A tyrosine sits near the end of a largely hydrophobic helical stretch in the target, a DUF4242 domain-containing protein from Desulfuromonas acetoxidans. A 67-residue minibinder lays two helices against this stretch.

Target sequence: MCCQGTWLGTVSALFSRIHLYLDKEYVMPKFVVEREIPSIGQVSAEELQAIARKSREVLNAMGTSIQWVESYVTGDKIYCVYIAENEQQILDHAAQGGFPANRICQIETMIDPTTAE

Starting binder: SPDYSPEERRIIRGHEEIMRRVRRDVAEWARQTGDYERAARIFRQFEAEIRARLERALREAREAAAQ

Predicted complex (target, then binder):
Amino acid sequence: MCCQGTWLGTVSALFSRIHLYLDKEYVMPKFVVEREIPSIGQVSAEELQAIARKSREVLNAMGTSIQWVESYVTGDKIYCVYIAENEQQILDHAAQGGFPANRICQIETMIDPTTAE
Amino acid sequence: SPDYSPEERRIIRGHEEIMRRVRRDVAEWARQTGDYERAARIFRQFEAEIRARLERALREAREAAAQ
């Protein structure tokens, strides 16, 4: 069971996954995906919940290491953050879910106000 | 905040990312099992381990830079 978000009562599976994080020499890449969806900022919370459920269903069915971290919904776009082995996993999720993936950018680093200190 | 070198900042951010992933997985496990008390104990155990690894990695980076 290597799918995201399915841990039904198995502590040993949880520990095994966490130890993979702890034992890796480098961290799996993060990506920002830009999705153009007209008027997405106007959809109801119920509609957004349905979209989120579809994304999770697709991710679970894919059976890969891809993880959905979070998404930022703007007026006409969604910016999604994923942890994935490569860009192809993100393309595969988009294709299976019927979501646009207009631009996929690997996050090379992160900065915030503490970077200036 | 402490004045960290670029290498030390990379080490810190890597461990912060691992902490976020662990927190998310433990929280998901808790949601699926309903066992929030055990999840809190599991998280505290891994949090301590991650912090110990961070301290060791920072020490090693500083020692390597001094050579």

None of these binders has been made or tested, so all structures and outcomes are predictions. Each variant applies swaps to the baseline, the best binder so far.

## Variant 1

Binder F46 rests against target F15, I18 and L22. What does F46->L do?

Result: The modelled interface is essentially unchanged, and the baseline stays. The smaller leucine loses L22 and the binder shifts, gaining some contacts and shedding others, which may balance out.

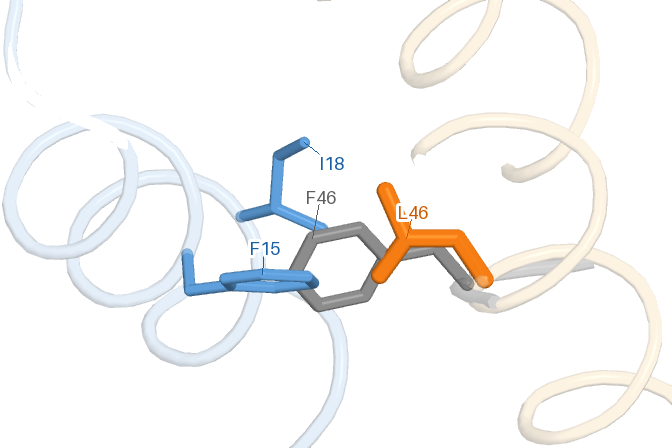
F46->L beside target F15 and I18 (blue), with the old side chain (gray) overlaid on the pose of the new (orange). Throughout, dashed lines are the polar contacts of just the one model drawn; a bond that most other predictions lack is treated as absent in the text.

## Variant 2

Binder I18 grazes target Y21 and L22, while binder F46 meets target F15, I18 and L22. How does I18->K + F46->Y fare?

Result: The modelled interface improves, making this the baseline. K18 hydrogen-bonds to the backbone of target L22 and K24. Y46 keeps the ring's packing and hydrogen-bonds to target H19. Both pair a nonpolar body with a polar tip, and either could account for the gain.

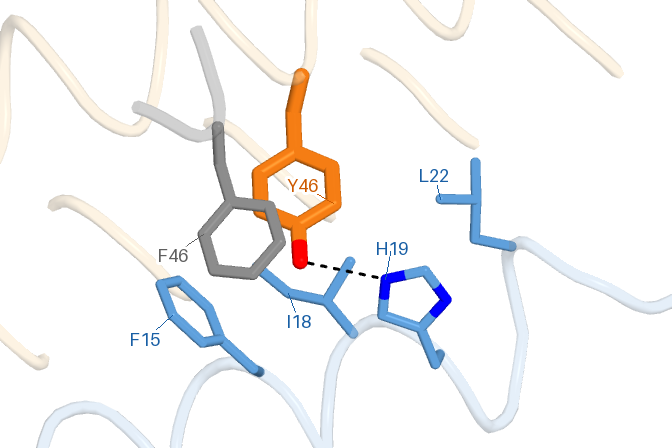
F46->Y among target F15, I18, H19 and L22.

## Variant 3

Binder R24 hydrogen-bonds to target Q67 and binder E28 touches target W7, while binder D25 and R53 form salt bridges with target R17 and D23, respectively. What follows from R24->Q + D25->E + E28->L + R53->K?

Result: The modelled interface deteriorates sharply, with no reliable placement of the binder. Preserving charge may not preserve salt-bridge geometry, though no swap is isolated.

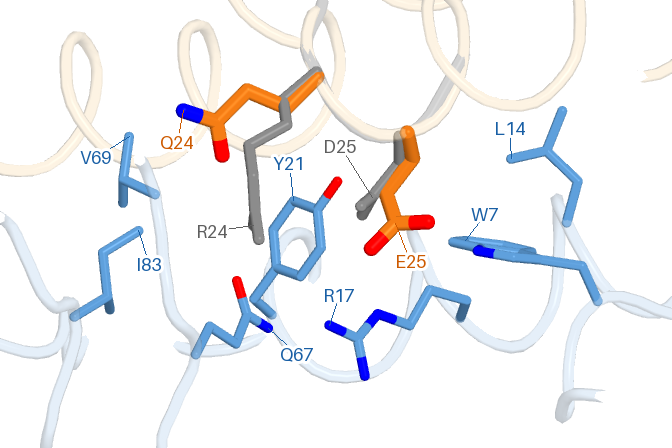
D25->E and R24->Q on the earlier pose, near target R17, Y21 and Q67.

## Variant 4

Binder D25, Q32, R38 and R53 contact target R17, W7, V11 and D23, respectively. What about D25->E + Q32->M + R38->K + R53->A?

Result: A large deterioration leaves the modelled complex uncertain. Alanine cannot form a salt bridge and glutamate reaches farther than aspartate, so either could contribute.

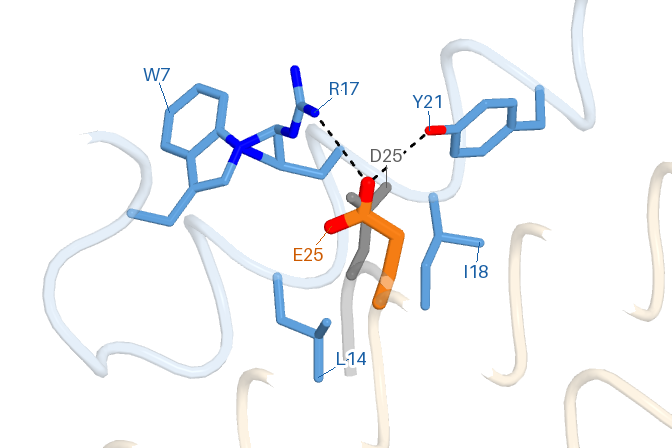
D25->E near target R17, I18 and Y21.

## Variant 5

On the binder's first helix, R13 brushes target T109, R21 and D25 engage target Y21, and W29 covers target T10, V11 and L14. What does R13->E + R21->Q + D25->T + W29->T bring?

Result: The modelled interface deteriorates greatly, and no dependable arrangement emerges. Removing charged contacts and a broad ring together probably costs too much.

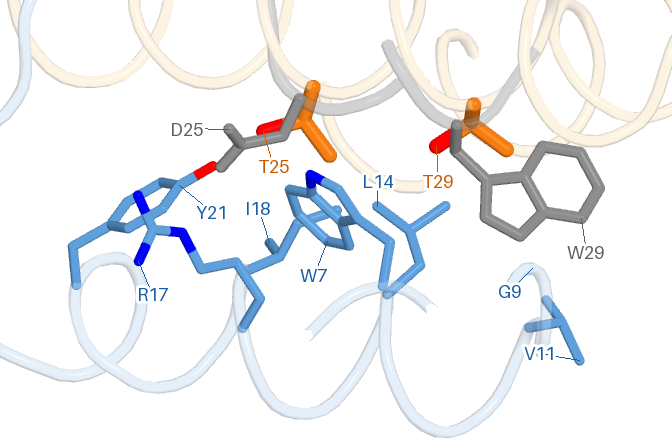
D25->T and W29->T on the earlier pose, near target V11, L14, R17 and Y21.

## Variant 6

Binder V26 only just reaches target L14 and I18. What is the effect of V26->I?

Result: The modelled interface holds about level, and the swap is not kept. The longer isoleucine fits against both residues, but binder K18 loses its packing with target Y21, perhaps offsetting that.

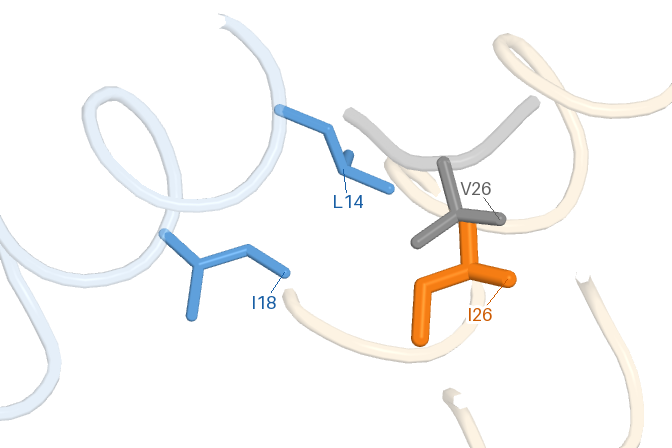
V26->I beside target L14 and I18.

## Variant 7

Binder R21 and V22 lie against target Y21, binder Q32 touches target W7, and binder Y46 hydrogen-bonds to target H19. How does R21->N + V22->F + Q32->L + Y46->F compare?

Result: The modelled interface deteriorates severely, leaving the binder's position unresolved. The starting binder docks with F46, so the shortened residue 21 or enlarged residue 22 seems a likelier cause.

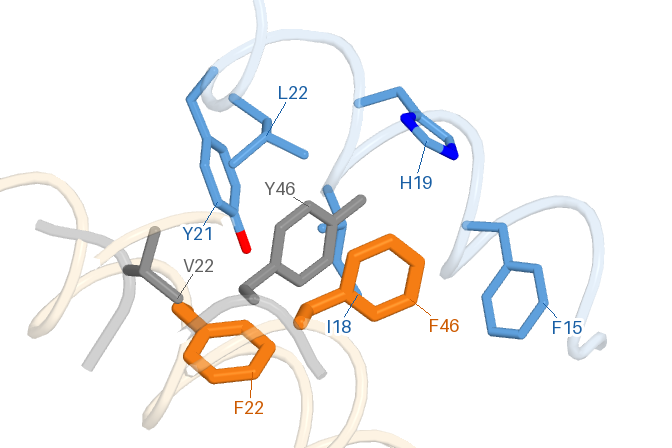
Y46->F and V22->F near target I18, H19 and Y21.

## Variant 8

Binder R21, D25, Y46 and R53 make polar contacts with target Y21, R17, H19 and D23, respectively. What happens with R21->Y + D25->W + Y46->L + R53->K?

Result: The modelled interface deteriorates steeply, with no trustworthy fit. Lost polar partnerships on both helices are a plausible cause, but their effects cannot be separated.

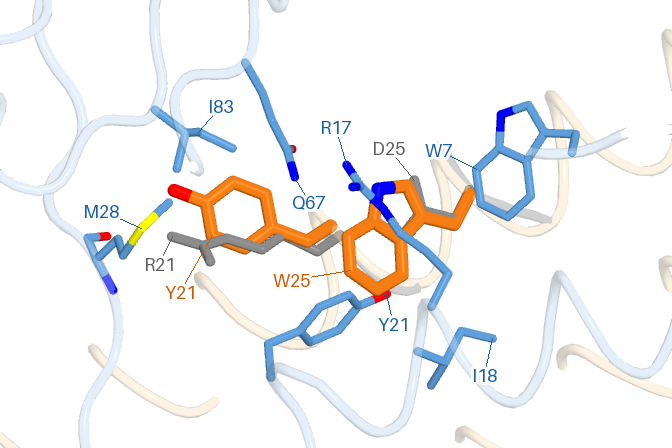
D25->W and R21->Y on the earlier pose, near target R17, Y21 and I83.

## Variant 9

Binder P2 sits in a loop with no lasting target contact. Does P2->N matter?

Result: Little changes in the modelled interface, so the baseline stands. Asparagine also finds no partner, probably because it lies too far away.

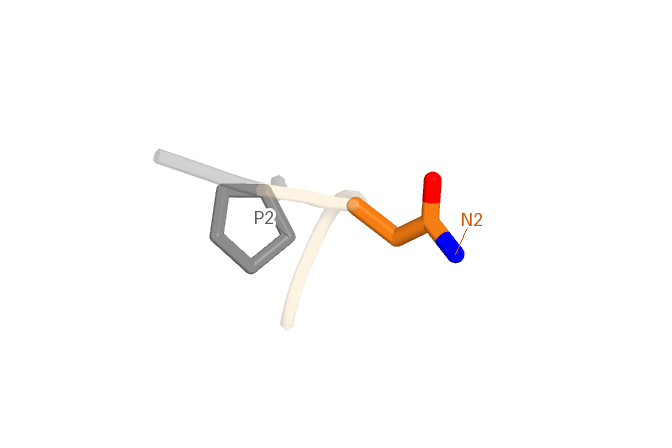
P2->N, with no target residue close enough to draw.

## Variant 10

Binder V26 grazes target L14 and I18, binder E28 touches target W7, and binder T33 skims target G9. Binder A39 has no steady partner. What comes of V26->I + E28->R + T33->I + A39->G?

Result: The modelled interface improves greatly, and all four swaps enter the baseline. The binder shifts, with R28 lying against target strand residues Q67, V69 and I83 and hydrogen-bonding to Q67. I33 meets target W7, I26 meets target L14 and I18, and G39 has no stable contact. Binder D25 also bonds to target Q67, while binder K18 loses its bonds to the target backbone.

Reaching the strands while covering W7 with a hydrophobic side chain may explain the gain. Since V26->I alone is neutral, it is unlikely to be sufficient.

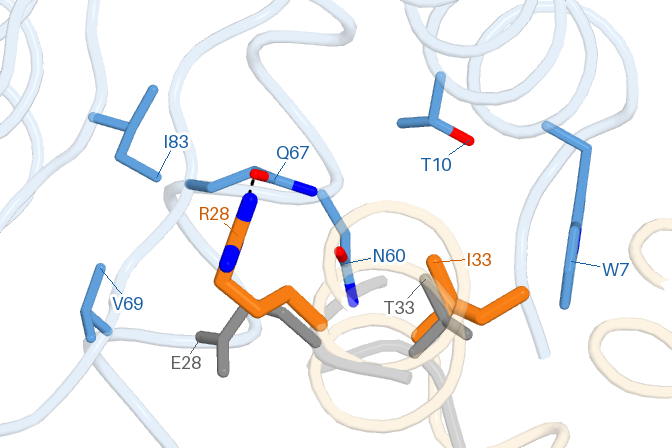
E28->R and T33->I near target W7, Q67, V69 and I83, with the old binder overlaid on the new pose.

## Variant 11

Binder R21 now leans on target Y21 and V27. How does R21->F perform?

Result: This single swap makes the modelled interface deteriorate sharply, with no convincing placement. A rigid ring may fit poorly where a flexible, charged chain lies.

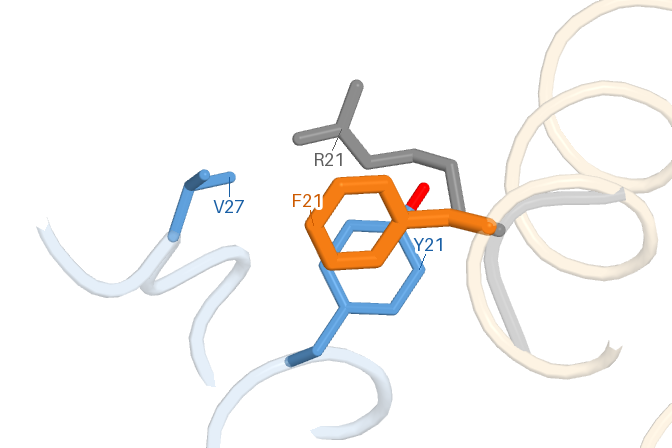
R21->F on the earlier pose, beside target Y21 and V27.

## Variant 12

Binder A27, in the first helix, makes no persistent target contact. What does A27->S change?

Result: The modelled interface improves, and serine joins the baseline. S27 has no steady partner either, so its own contacts do not explain this. Elsewhere some packing is lost, while binder K18, R21 and D25 gain hydrogen bonds to the target's L22 backbone, Y26 backbone and Y21, respectively.

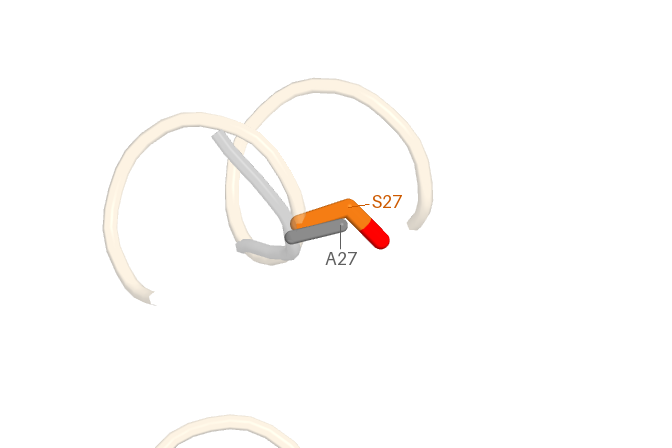
A27->S, with no target residue near enough to show.

## Variant 13

Binder K18 lies against target L22 and hydrogen-bonds to its backbone. What follows from K18->F?

Result: The modelled interface deteriorates heavily, and docking becomes uncertain. Phenylalanine cannot donate that bond, but neither can the starting isoleucine, so the ring's bulk may also matter.

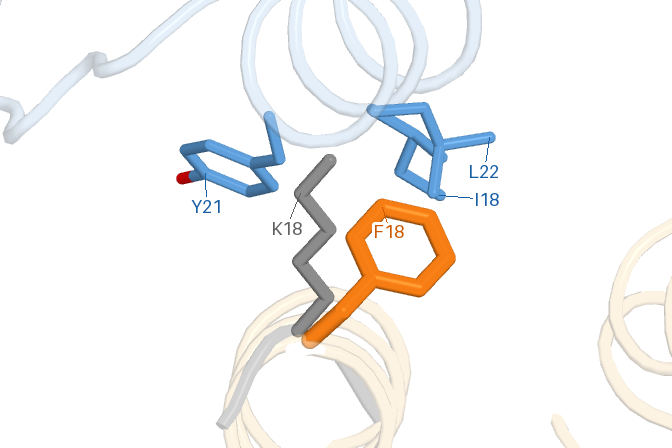
K18->F on the earlier pose, near target I18, Y21 and L22.

## Variant 14

Binder V22 and I26 touch target I18, binder D25 pairs with target R17, and binder W29 covers target W7 and L14. How does V22->M + D25->W + I26->M + W29->V fare?

Result: There is a large deterioration in the modelled interface, with no settled orientation. The swaps remove a salt bridge and redistribute bulk along one helical face, probably spoiling its fit.

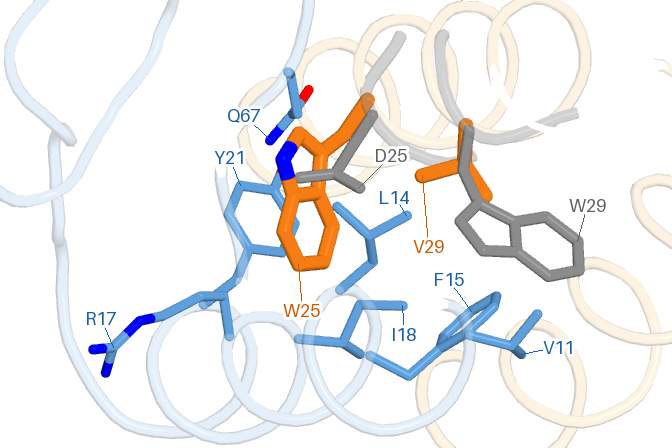
D25->W and W29->V near target L14, R17, Y21 and Q67.

## Variant 15

Binder R21 rests on target Y21 and hydrogen-bonds to the backbone of target Y26. What about R21->Y?

Result: The modelled interface deteriorates greatly, and the binder cannot be reliably placed. Tyrosine fares like phenylalanine, suggesting that a hydroxyl cannot replace arginine's reach, flexibility or charge.

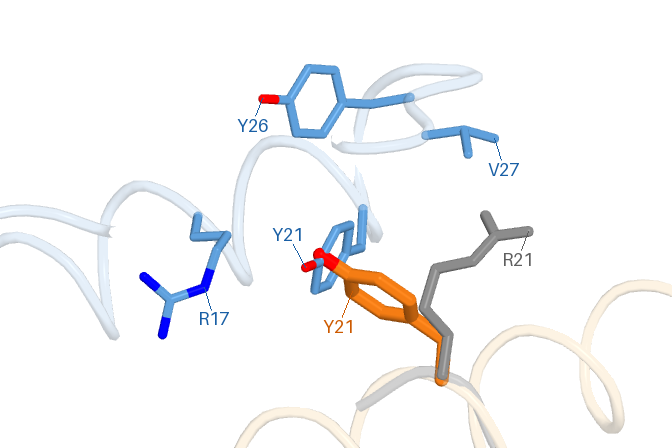
R21->Y on the earlier pose, near target Y21, Y26 and V27.

## Variant 16

Binder D25 engages target R17, Y21 and Q67, while binder I50 touches target L22. What does D25->R + I50->W do?

Result: The modelled interface deteriorates severely, with no credible arrangement. Arginine may repel target R17 and tryptophan may crowd target L22, but neither swap is tried alone.

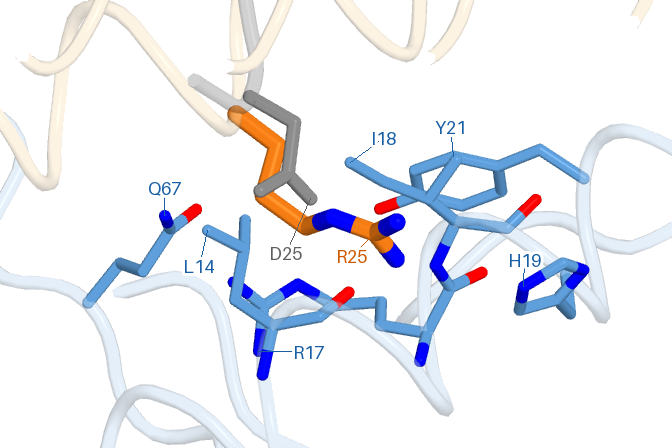
D25->R on the earlier pose, near target R17, Y21 and Q67.

## What the predictions favor

Variant 12 is the best design, with a modelled interface far better than the starting one. It carries I18->K + V26->I + A27->S + E28->R + T33->I + A39->G + F46->Y.

Final binder: SPDYSPEERRIIRGHEEKMRRVRRDISRWARQIGDYERGARIFRQYEAEIRARLERALREAREAAAQ

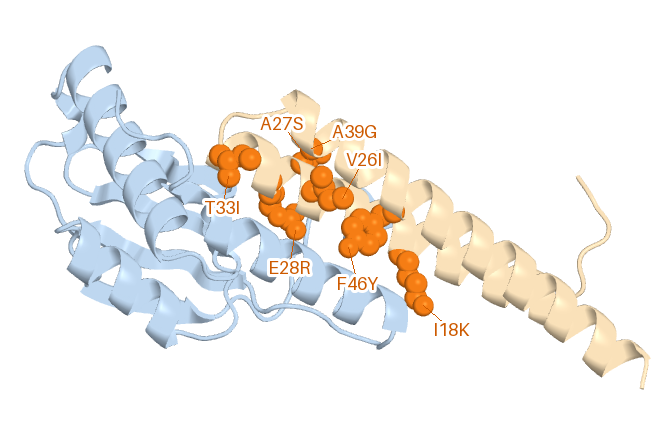
The final complex, with the target pale blue, the binder pale orange and side chains that differ from the start as orange spheres.

The predictions favor a hydrophobic face edged with polar contacts. Binder V22, I26, W29, I33, I42, Y46 and I50 cover the target's helical stretch from W7 to L22, with the Y46 hydroxyl suited to target H19. A short acid at binder position 25 links target R17, Y21 and Q67. Long, basic side chains suit binder positions 18 and 21, which reach the target backbone, and 28 and 53, which meet target Q67 and D23. Binder R31 and Q32 add hydrogen bonds to the target backbone, and serine is favored at 27, apparently indirectly.

The clearest things to avoid are phenylalanine at binder position 18 and phenylalanine or tyrosine at 21. The predictions also favor keeping binder D25, W29 and R53, although the evidence against replacing them comes only from combined swaps.